# A nanobody against a plant homeobox-leucine zipper protein

Our target was a homeobox-leucine zipper protein from the malvids, a member of a family of plant transcription factors. The sequence may cover only part of the protein.

Target sequence: MDFQSQKLYSPKFNKKRLNQEQVRLLERSFIANKKLEPELKLQLANQLGVLPRQVAIWYQNKRARWKTQSLELDYNTLQVKLDNALSEKRRLEKDVKYLQEELRKAQEMMFAMNSTQRDYISSSPTTTKSSAA

The binder was a nanobody, which started as: EVQLVESGGGLVQPGGSLRLSCAASGRTSSIFAMGWFRQAPGQEREFVALILPRIGRTDYSDSAKGRFTISRDNAKNTVYLQMNSLKPEDTGVYFCAAILRPGADWSYWGQGTQVTVSS

Predicted structure:
Amino acid sequence: MDFQSQKLYSPKFNKKRLNQEQVRLLERSFIANKKLEPELKLQLANQLGVLPRQVAIWYQNKRARWKTQSLELDYNTLQVKLDNALSEKRRLEKDVKYLQEELRKAQEMMFAMNSTQRDYISSSPTTTKSSAA
Amino acid sequence: EVQLVESGGGLVQPGGSLRLSCAASGRTSSIFAMGWFRQAPGQEREFVALILPRIGRTDYSDSAKGRFTISRDNAKNTVYLQMNSLKPEDTGVYFCAAILRPGADWSYWGQGTQVTVSS
């Protein structure tokens, strides 16, 4: 096992890198089309003078970087929508509680009015006769 | 700032399973994403799986989908890769990696753990 035991490959195995021009071509291709169809892979490999697998690995790694940004944006969007929905839910719950309490008060007031009601209301509305106070 | 240590590699027969672990230390609260990459002999390092630990979102390479599962234990700052139905083409050194910002290059790497699938 060589000095760098975590690597099974010699350092020279990784020295064949894409140059700046090749990377620019790949990046333009990725911006135009995130999906690497077989025809595009062969076309790019041919243009770059590299193996189709090298193109595939580059795309896969680029997509991994791009995906983390896309996923964070999607998460933030959903979080905002959730916060808005929760706020609206809380507002409606307050309205329901308020209306339920107002209904209870009205029902209690009607019961109190009925318990003090005279027989006379059934024959004529005493409520239209506000006593001069 | 962030250190990553992989473990769990080994020799298995085709169809077998392994579970890789990646323990993160240092400024772990700054980690935006963690992932697994692998490197076979004669090949470039290739993406396998990623997870965004705060929200639990995951993504997989085509070769990993359906067979591998990435997960995280937030209490231990550890990410796992459960690898099932292993094939000889899964052989390679598996590296844990991390990034601290969306869209950044994968800049924090572990030392790698060897996975060998052979009969």
């Amino acid at each position: 096992m060589d000095f760098q035991s975590q690597k099974l490959y010699s350092p020279k195995f990784n020295k064949k890198r894409l140059n700046q021009e090749q990377v620019r071509l790949l990046e333009r291709s990725f911006i135009a089309n995130k999906k690497l169809e077989p025809e595009l892979k062969l076309q790019l490999a041919n243009q770059l003078g590299v193996l189709p697998r090298q193109v595939a690995i580059w795309y896969q790694n680029k997509r991994a970087r791009w995906k983390t940004q896309s996923l964070e944006l999607d998460y933030n969007t959903l979080q905002v929508k959730l916060d808005n929905a929760l706020s609206e839910k809380r507002r409606l719950e307050k309205d329901v509680k308020y209306l339920q309490e107002e209904l209870r008060k009205a029902q209690e007031m009607m019961f109190a009015m009925n318990s003090t009601q005279r027989d006379y209301i059934s024959s004529s509305p005493t409520t239209t006769k506000s006593s001069a106070a | 700032e962030v250190q990553l240590v992989e473990s769990g590699g080994g020799l298995v027969q085709p169809g077998g399973s392994l579970r890789l672990s990646c323990a993160a230390s240092g400024r772990t609260s700054s980690i935006f994403a963690m992932g697994w990459f692998r490197q076979a002999p004669g090949q470039e390092r290739e993406f396998v799986a990623l997870i965004l630990p705060r929200i639990g979102r995951t993504d997989y390479s085509d070769s990993a989908k359906g067979r591998f599962t990435i997960s995280r234990d937030n209490a231990k700052n550890t990410v796992y890769l459960q690898m099932n139905s292993l094939k000889p083409e899964d052989t390679g050194v598996y590296f844990c990696a991390a990034i601290l910002r969306p869209g950044a290059d994968w800049s924090y790497w572990g030392q790698g753990t060897q996975v060998t699938v052979s009969s």

The site we'll look at lay mostly on a helical stretch of the target, from R53 to N76, with a loop at K15 to R17 alongside. Numbering runs sequentially along each chain, rather than by an antibody scheme. Every structure and binding outcome here was computed, and nothing was measured. Each mutant was made from the best design so far and compared with it.

## CDR2, CDR3 and the helical face

We began with R57L in the binder's CDR2, which at a quick look seemed neutral for predicted binding. The starting nanobody had no reliable pose on the target, and trading a positive charge for a hydrophobic side chain did not supply one. The arginine stayed.

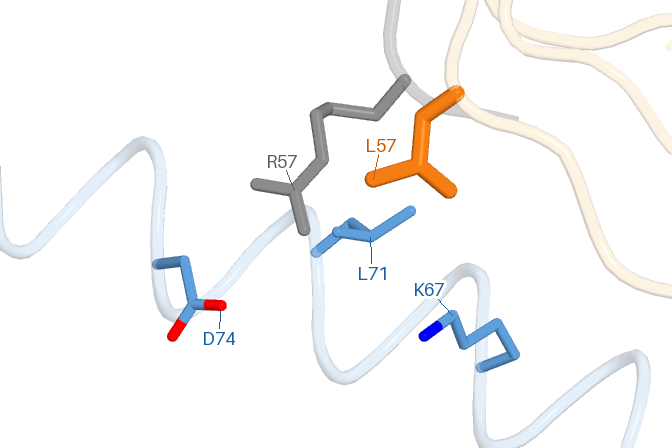
R57L near target K67, L71 and D74, with the old side chain gray, the new one orange and the target's residues blue. The close-ups each come from a single predicted structure, whose polar contacts are dashed; the text follows the consensus of the predictions, so the two can differ.

With W106D, in CDR3, predicted engagement with the target faded. Neither version could be placed with confidence, so contacts cannot tell us why a small acid did worse than a large aromatic ring. We kept the tryptophan.

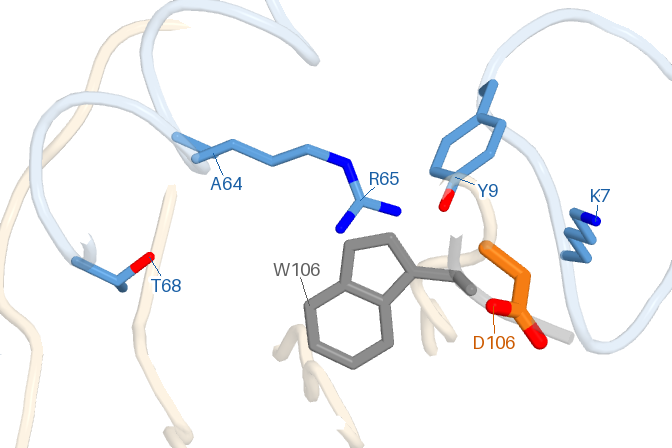
W106D with target K7, Y9, A64, R65 and T68.

With L50F, in CDR2, the binder was expected to bind far more tightly. A credible pose appeared, with the new ring resting on target K67, T68 and L71. Lysine's hydrocarbon stem, threonine's methyl group and leucine together offer a greasy surface, which phenylalanine probably covered better than leucine could. This became the best design so far.

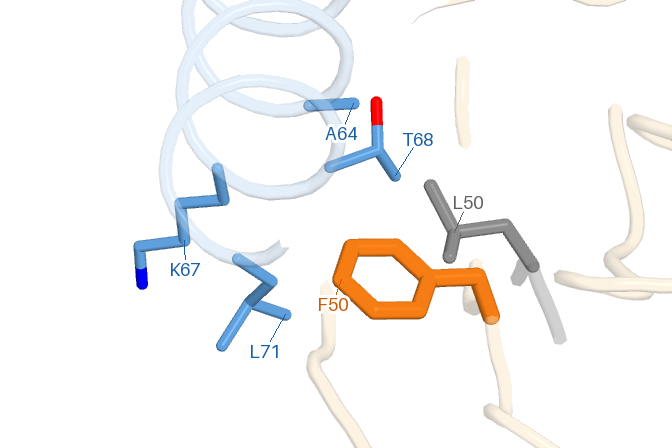
L50F with target A64, K67, T68 and L71.

Predicted affinity following F50I and D59P, both in CDR2, turned out much lower. Binder F50 had lain on that greasy patch, while D59 had leaned on target K67 and formed a salt bridge with it. The mutant lacked both ring and charge, and had no dependable pose. Either edit could have been responsible, and both were dropped.

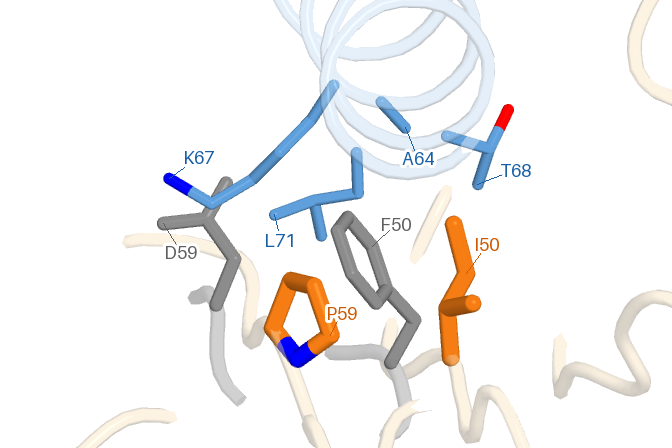
F50I and D59P with target A64, K67, T68 and L71.

The CDR2 pair L52E and R57L seemed to hurt predicted binding. Both positions touched target L71 before and after. Hydrogen bonds appeared to target Q60, R65 and T68, but binder F32 left target Y75 and binder D105 stopped packing on R65. An acid beside a leucine is a plausible culprit, although the earlier R57L mutant, lacking a pose, cannot clear its partner. Neither edit was kept.

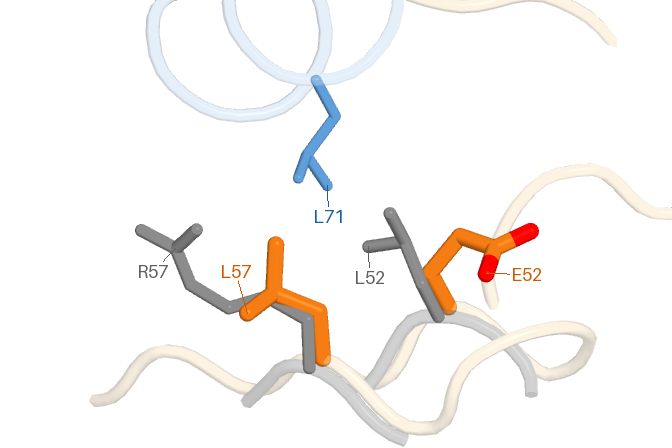
L52E and R57L with target L71.

## The charged and polar flanks

The D105E mutant, edited in CDR3, was predicted to engage the target more strongly. Both acids lay against target R65 and formed a salt bridge with it. Elsewhere, binder F50 gained target A64 and binder I55 reached Y75 and L78, while binder D62 lost its bridge to R63. Perhaps the longer side chain held the charge pair while letting CDR2 settle more closely. We carried E105 forward.

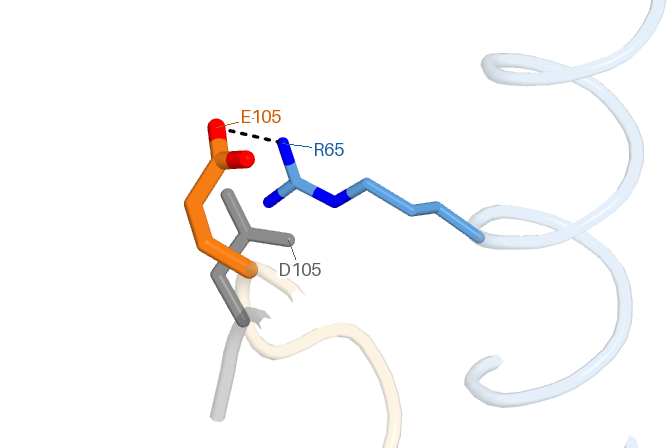
D105E with target R65.

With D59Y in CDR2 and P102D in CDR3, the binder was expected to bind far less tightly. Binder D59 had by now been paired with target R63 while resting on K67, and P102 had lain against target E72. No trustworthy pose remained. Removing an acid from a basic patch could explain that, as could putting one beside a glutamate. We discarded both edits.

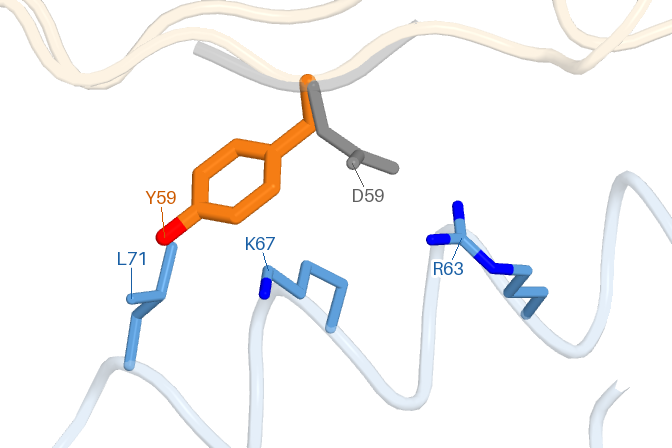
D59Y, laid onto the earlier design's pose, with target R63, K67 and L71.

After L52F and R54G in CDR2, computed affinity came out much lower. Binder L52 had touched target L71, and binder R54 had lain along Y75 and hydrogen-bonded to Q79. The mutant could not be placed reliably. The ring may have crowded the helix, or glycine may have surrendered a useful grip. Both edits were set aside.

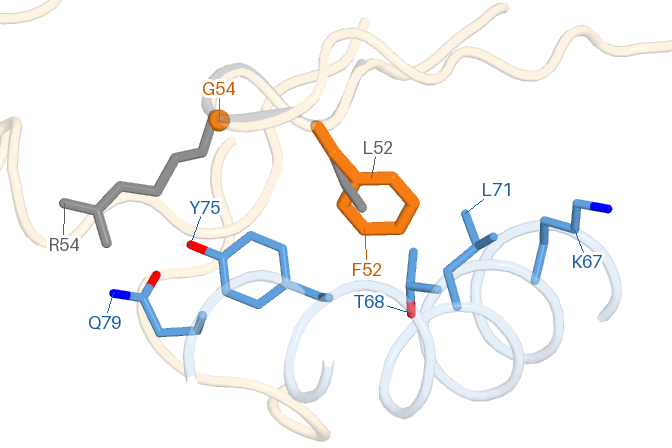
L52F and R54G, laid onto the earlier design's pose, with target K67, T68, L71, Y75 and Q79.

D59F with E105Y seemed to hurt predicted binding badly. The new rings did find the target, F59 on K67 and L71 and Y105 on R65, but the acids' salt bridges to R63 and R65 were gone. The pose shifted: binder D62 took up R63 and P102 met Y75, while F50 lost A64, and R54 and I55 left Y75. Aromatic packing apparently made a poor substitute for charge pairing, though we cannot divide the blame. The acids stayed.

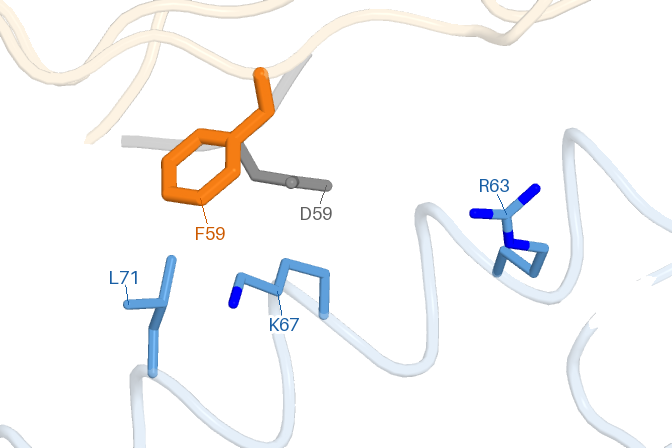
D59F with target R63, K67 and L71.

## In and around the loop bases

For M34E, in CDR1, predicted engagement remained about steady. Neither side chain made lasting contact with the target. Binder F32 and R54 slipped off target Y75, and I55 off L78, at little apparent cost. Position 34 usually faces into a nanobody's core, where a charge could threaten folding regardless of binding. The methionine stayed.

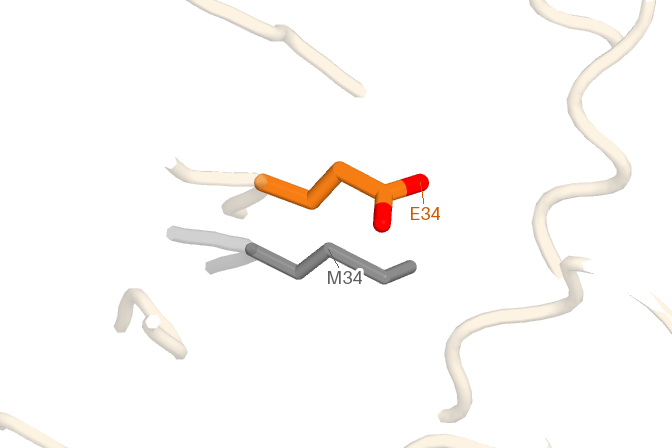
M34E, with no target residue close enough to draw.

With F32Y in CDR1 and R57W in CDR2, we would expect far weaker binding. Binder F32 had rested on target T68 and Y75, and binder R57 had formed a salt bridge with target D74. The mutant had no convincing pose. The added hydroxyl, the bulky indole or the missing charge might each have contributed, and neither edit went forward.

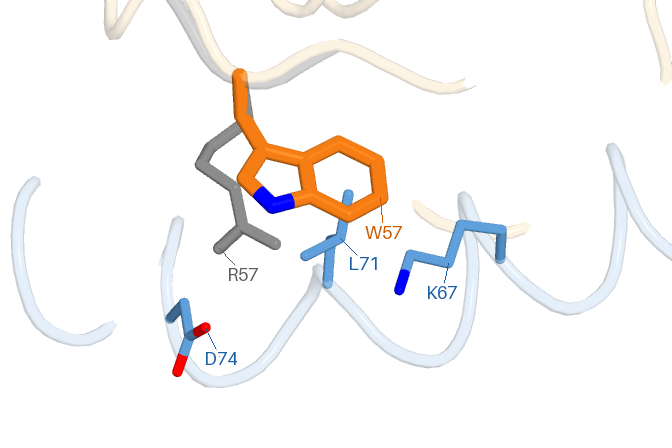
R57W, laid onto the earlier design's pose, with target K67, L71 and D74.

Following P53T in CDR2 and I99G in CDR3, predicted affinity turned out higher. Binder position 53 had no steady target contact either way, and glycine gave up the isoleucine's contact with target T68. But the pose moved. Binder F32 went from target Y75 to E72, L52 went from L71 to T68, and binder R54 formed a salt bridge with E72. Binder R38 also drew away from the like-charged target R53.

Removing a proline and a bulky side chain may have let the loops reseat, but neither edit can claim the credit alone. Together they gave the best design so far.

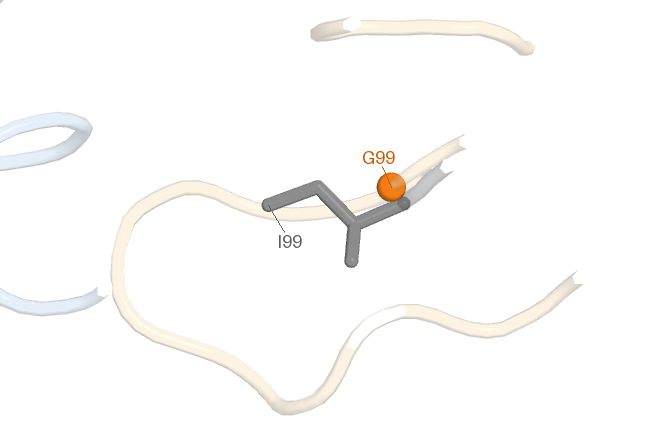
I99G, with the old binder laid onto the new pose and no target residue close enough to draw.

A104G, in CDR3, seemed to make little difference to predicted binding. The alanine had only grazed target R65. Glycine made a backbone hydrogen bond to it, but neighbouring binder E105 stopped packing against that same arginine, so gain and loss may have cancelled. We kept the alanine.

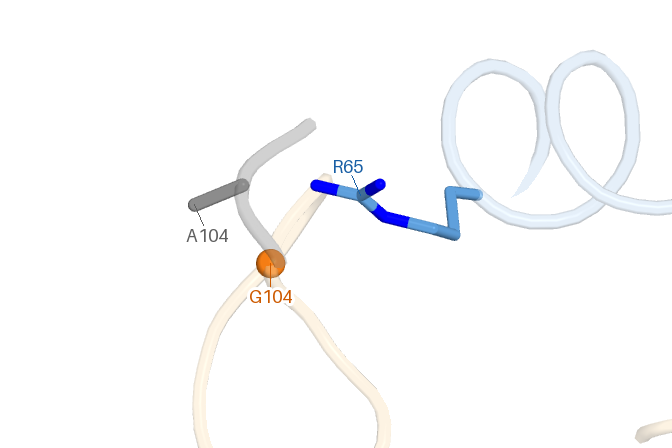
A104G with target R65.

## Along CDR2

The F50S mutant's predicted engagement fell sharply. The ring had covered target A64, K67, T68 and L71, and with a small polar serine there was no longer a reliable pose. Notice that this edit came alone. Taken with the leucine and isoleucine versions, it suggested that this patch needed a broad hydrophobic face. F50 stayed.

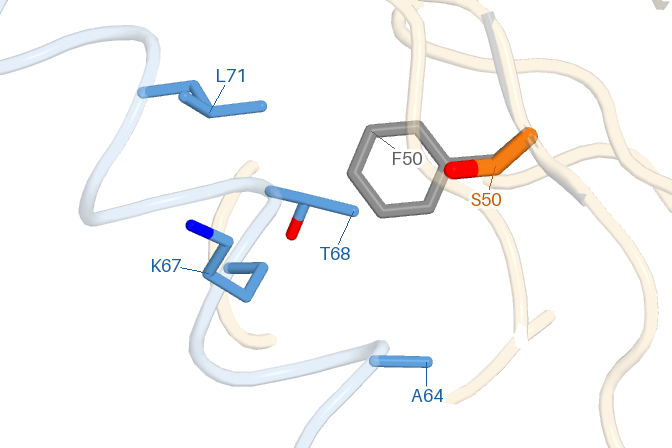
F50S, laid onto the earlier design's pose, with target A64, K67, T68 and L71.

With L52K, the binder was expected to bind much less tightly. The leucine had sat on target T68, whereas the lysine lay on L71 in a shifted pose, and binder R54 lost its salt bridge to E72. Glutamate and phenylalanine had also appeared here in losing mutants, albeit with other edits, so a medium-sized, uncharged side chain probably fitted best. The leucine stayed.

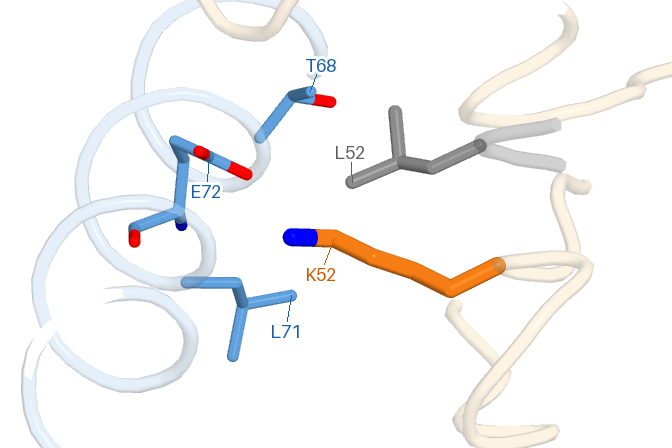
L52K with target T68, L71 and E72.

Modelled affinity following I55M was essentially unchanged. Methionine lay against target Y75 as isoleucine had, suggesting that either hydrophobic shape would serve. Binder L52, R54 and P102 picked up contacts with target L71, Y75 and E72 respectively, without a clear benefit. The edit was not kept.

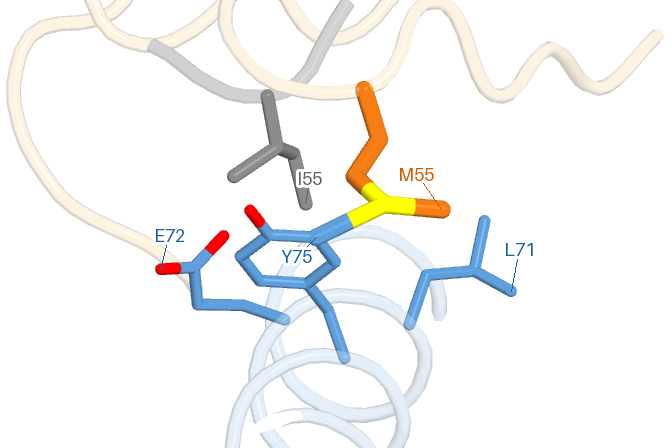
I55M with target L71, E72 and Y75.

T58W seemed neutral for predicted binding. Threonine had only brushed target L71, and the much larger tryptophan did no more, probably because the side chain pointed away from the interface. Binder I55 gained a contact with target E72, but the best design so far stood.

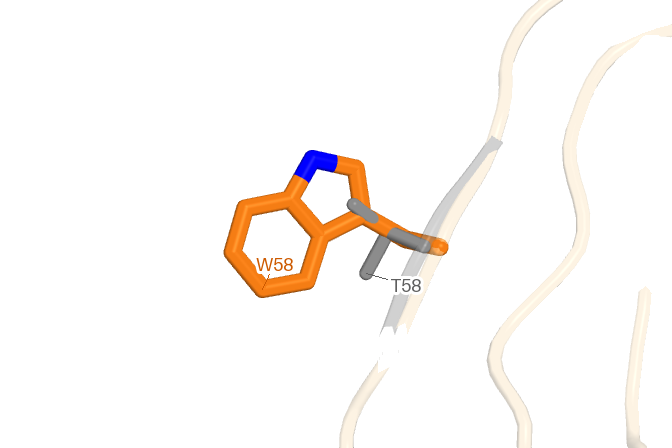
T58W, with no target residue close enough to draw.

With T58S, predicted engagement likewise held about level. Serine also just skimmed target L71, while binder L52 gained a contact with that residue. Size evidently mattered little at position 58, and the threonine stayed.

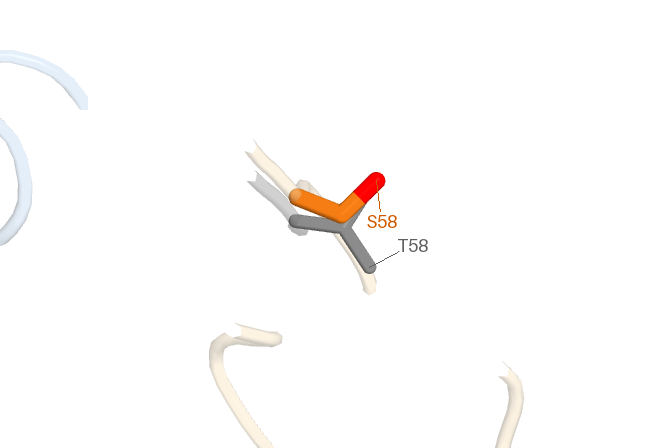
T58S, with no target residue close enough to draw.

## The whole interface

The best design overall carried L50F, P53T, I99G and D105E. It was predicted to bind far better than the start, although its modelled interface was only moderately confident.

Final sequence: EVQLVESGGGLVQPGGSLRLSCAASGRTSSIFAMGWFRQAPGQEREFVAFILTRIGRTDYSDSAKGRFTISRDNAKNTVYLQMNSLKPEDTGVYFCAAGLRPGAEWSYWGQGTQVTVSS

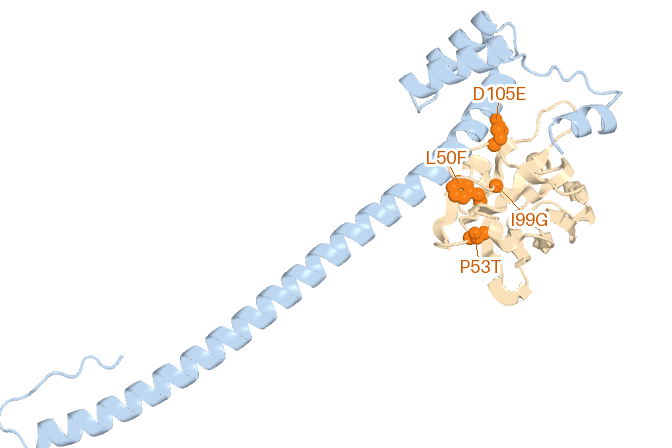
The final complex, with the target pale blue, the binder pale orange and the side chains that differ from the start as orange spheres.

So what did this target want? Above all, the predictions favored an aromatic ring at binder position 50, spread over target A64, K67, T68 and L71. Around it they favored hydrophobic support: binder L52 on target T68, F32 on T68 and E72, W106 on R65 and T68, and isoleucine or methionine at 55 on Y75.

At the edges, they favored complementary charges. Glutamate did better than aspartate at binder 105, facing target R65, and binder R54 paired with E72. Binder D59 rested on target K67, and every mutant replacing it fared much worse, though always alongside another edit. The framework also took part, untested, with binder E46 bridging to target R53 and F47 lying on Q60, N61 and A64.

The predictions favored T53 and G99 as a pair, and were largely indifferent to the edits at 58 and 104. They argued against shrinking F50, putting a charge at 52, making W106 acidic, or trading both acids at 59 and 105 for rings.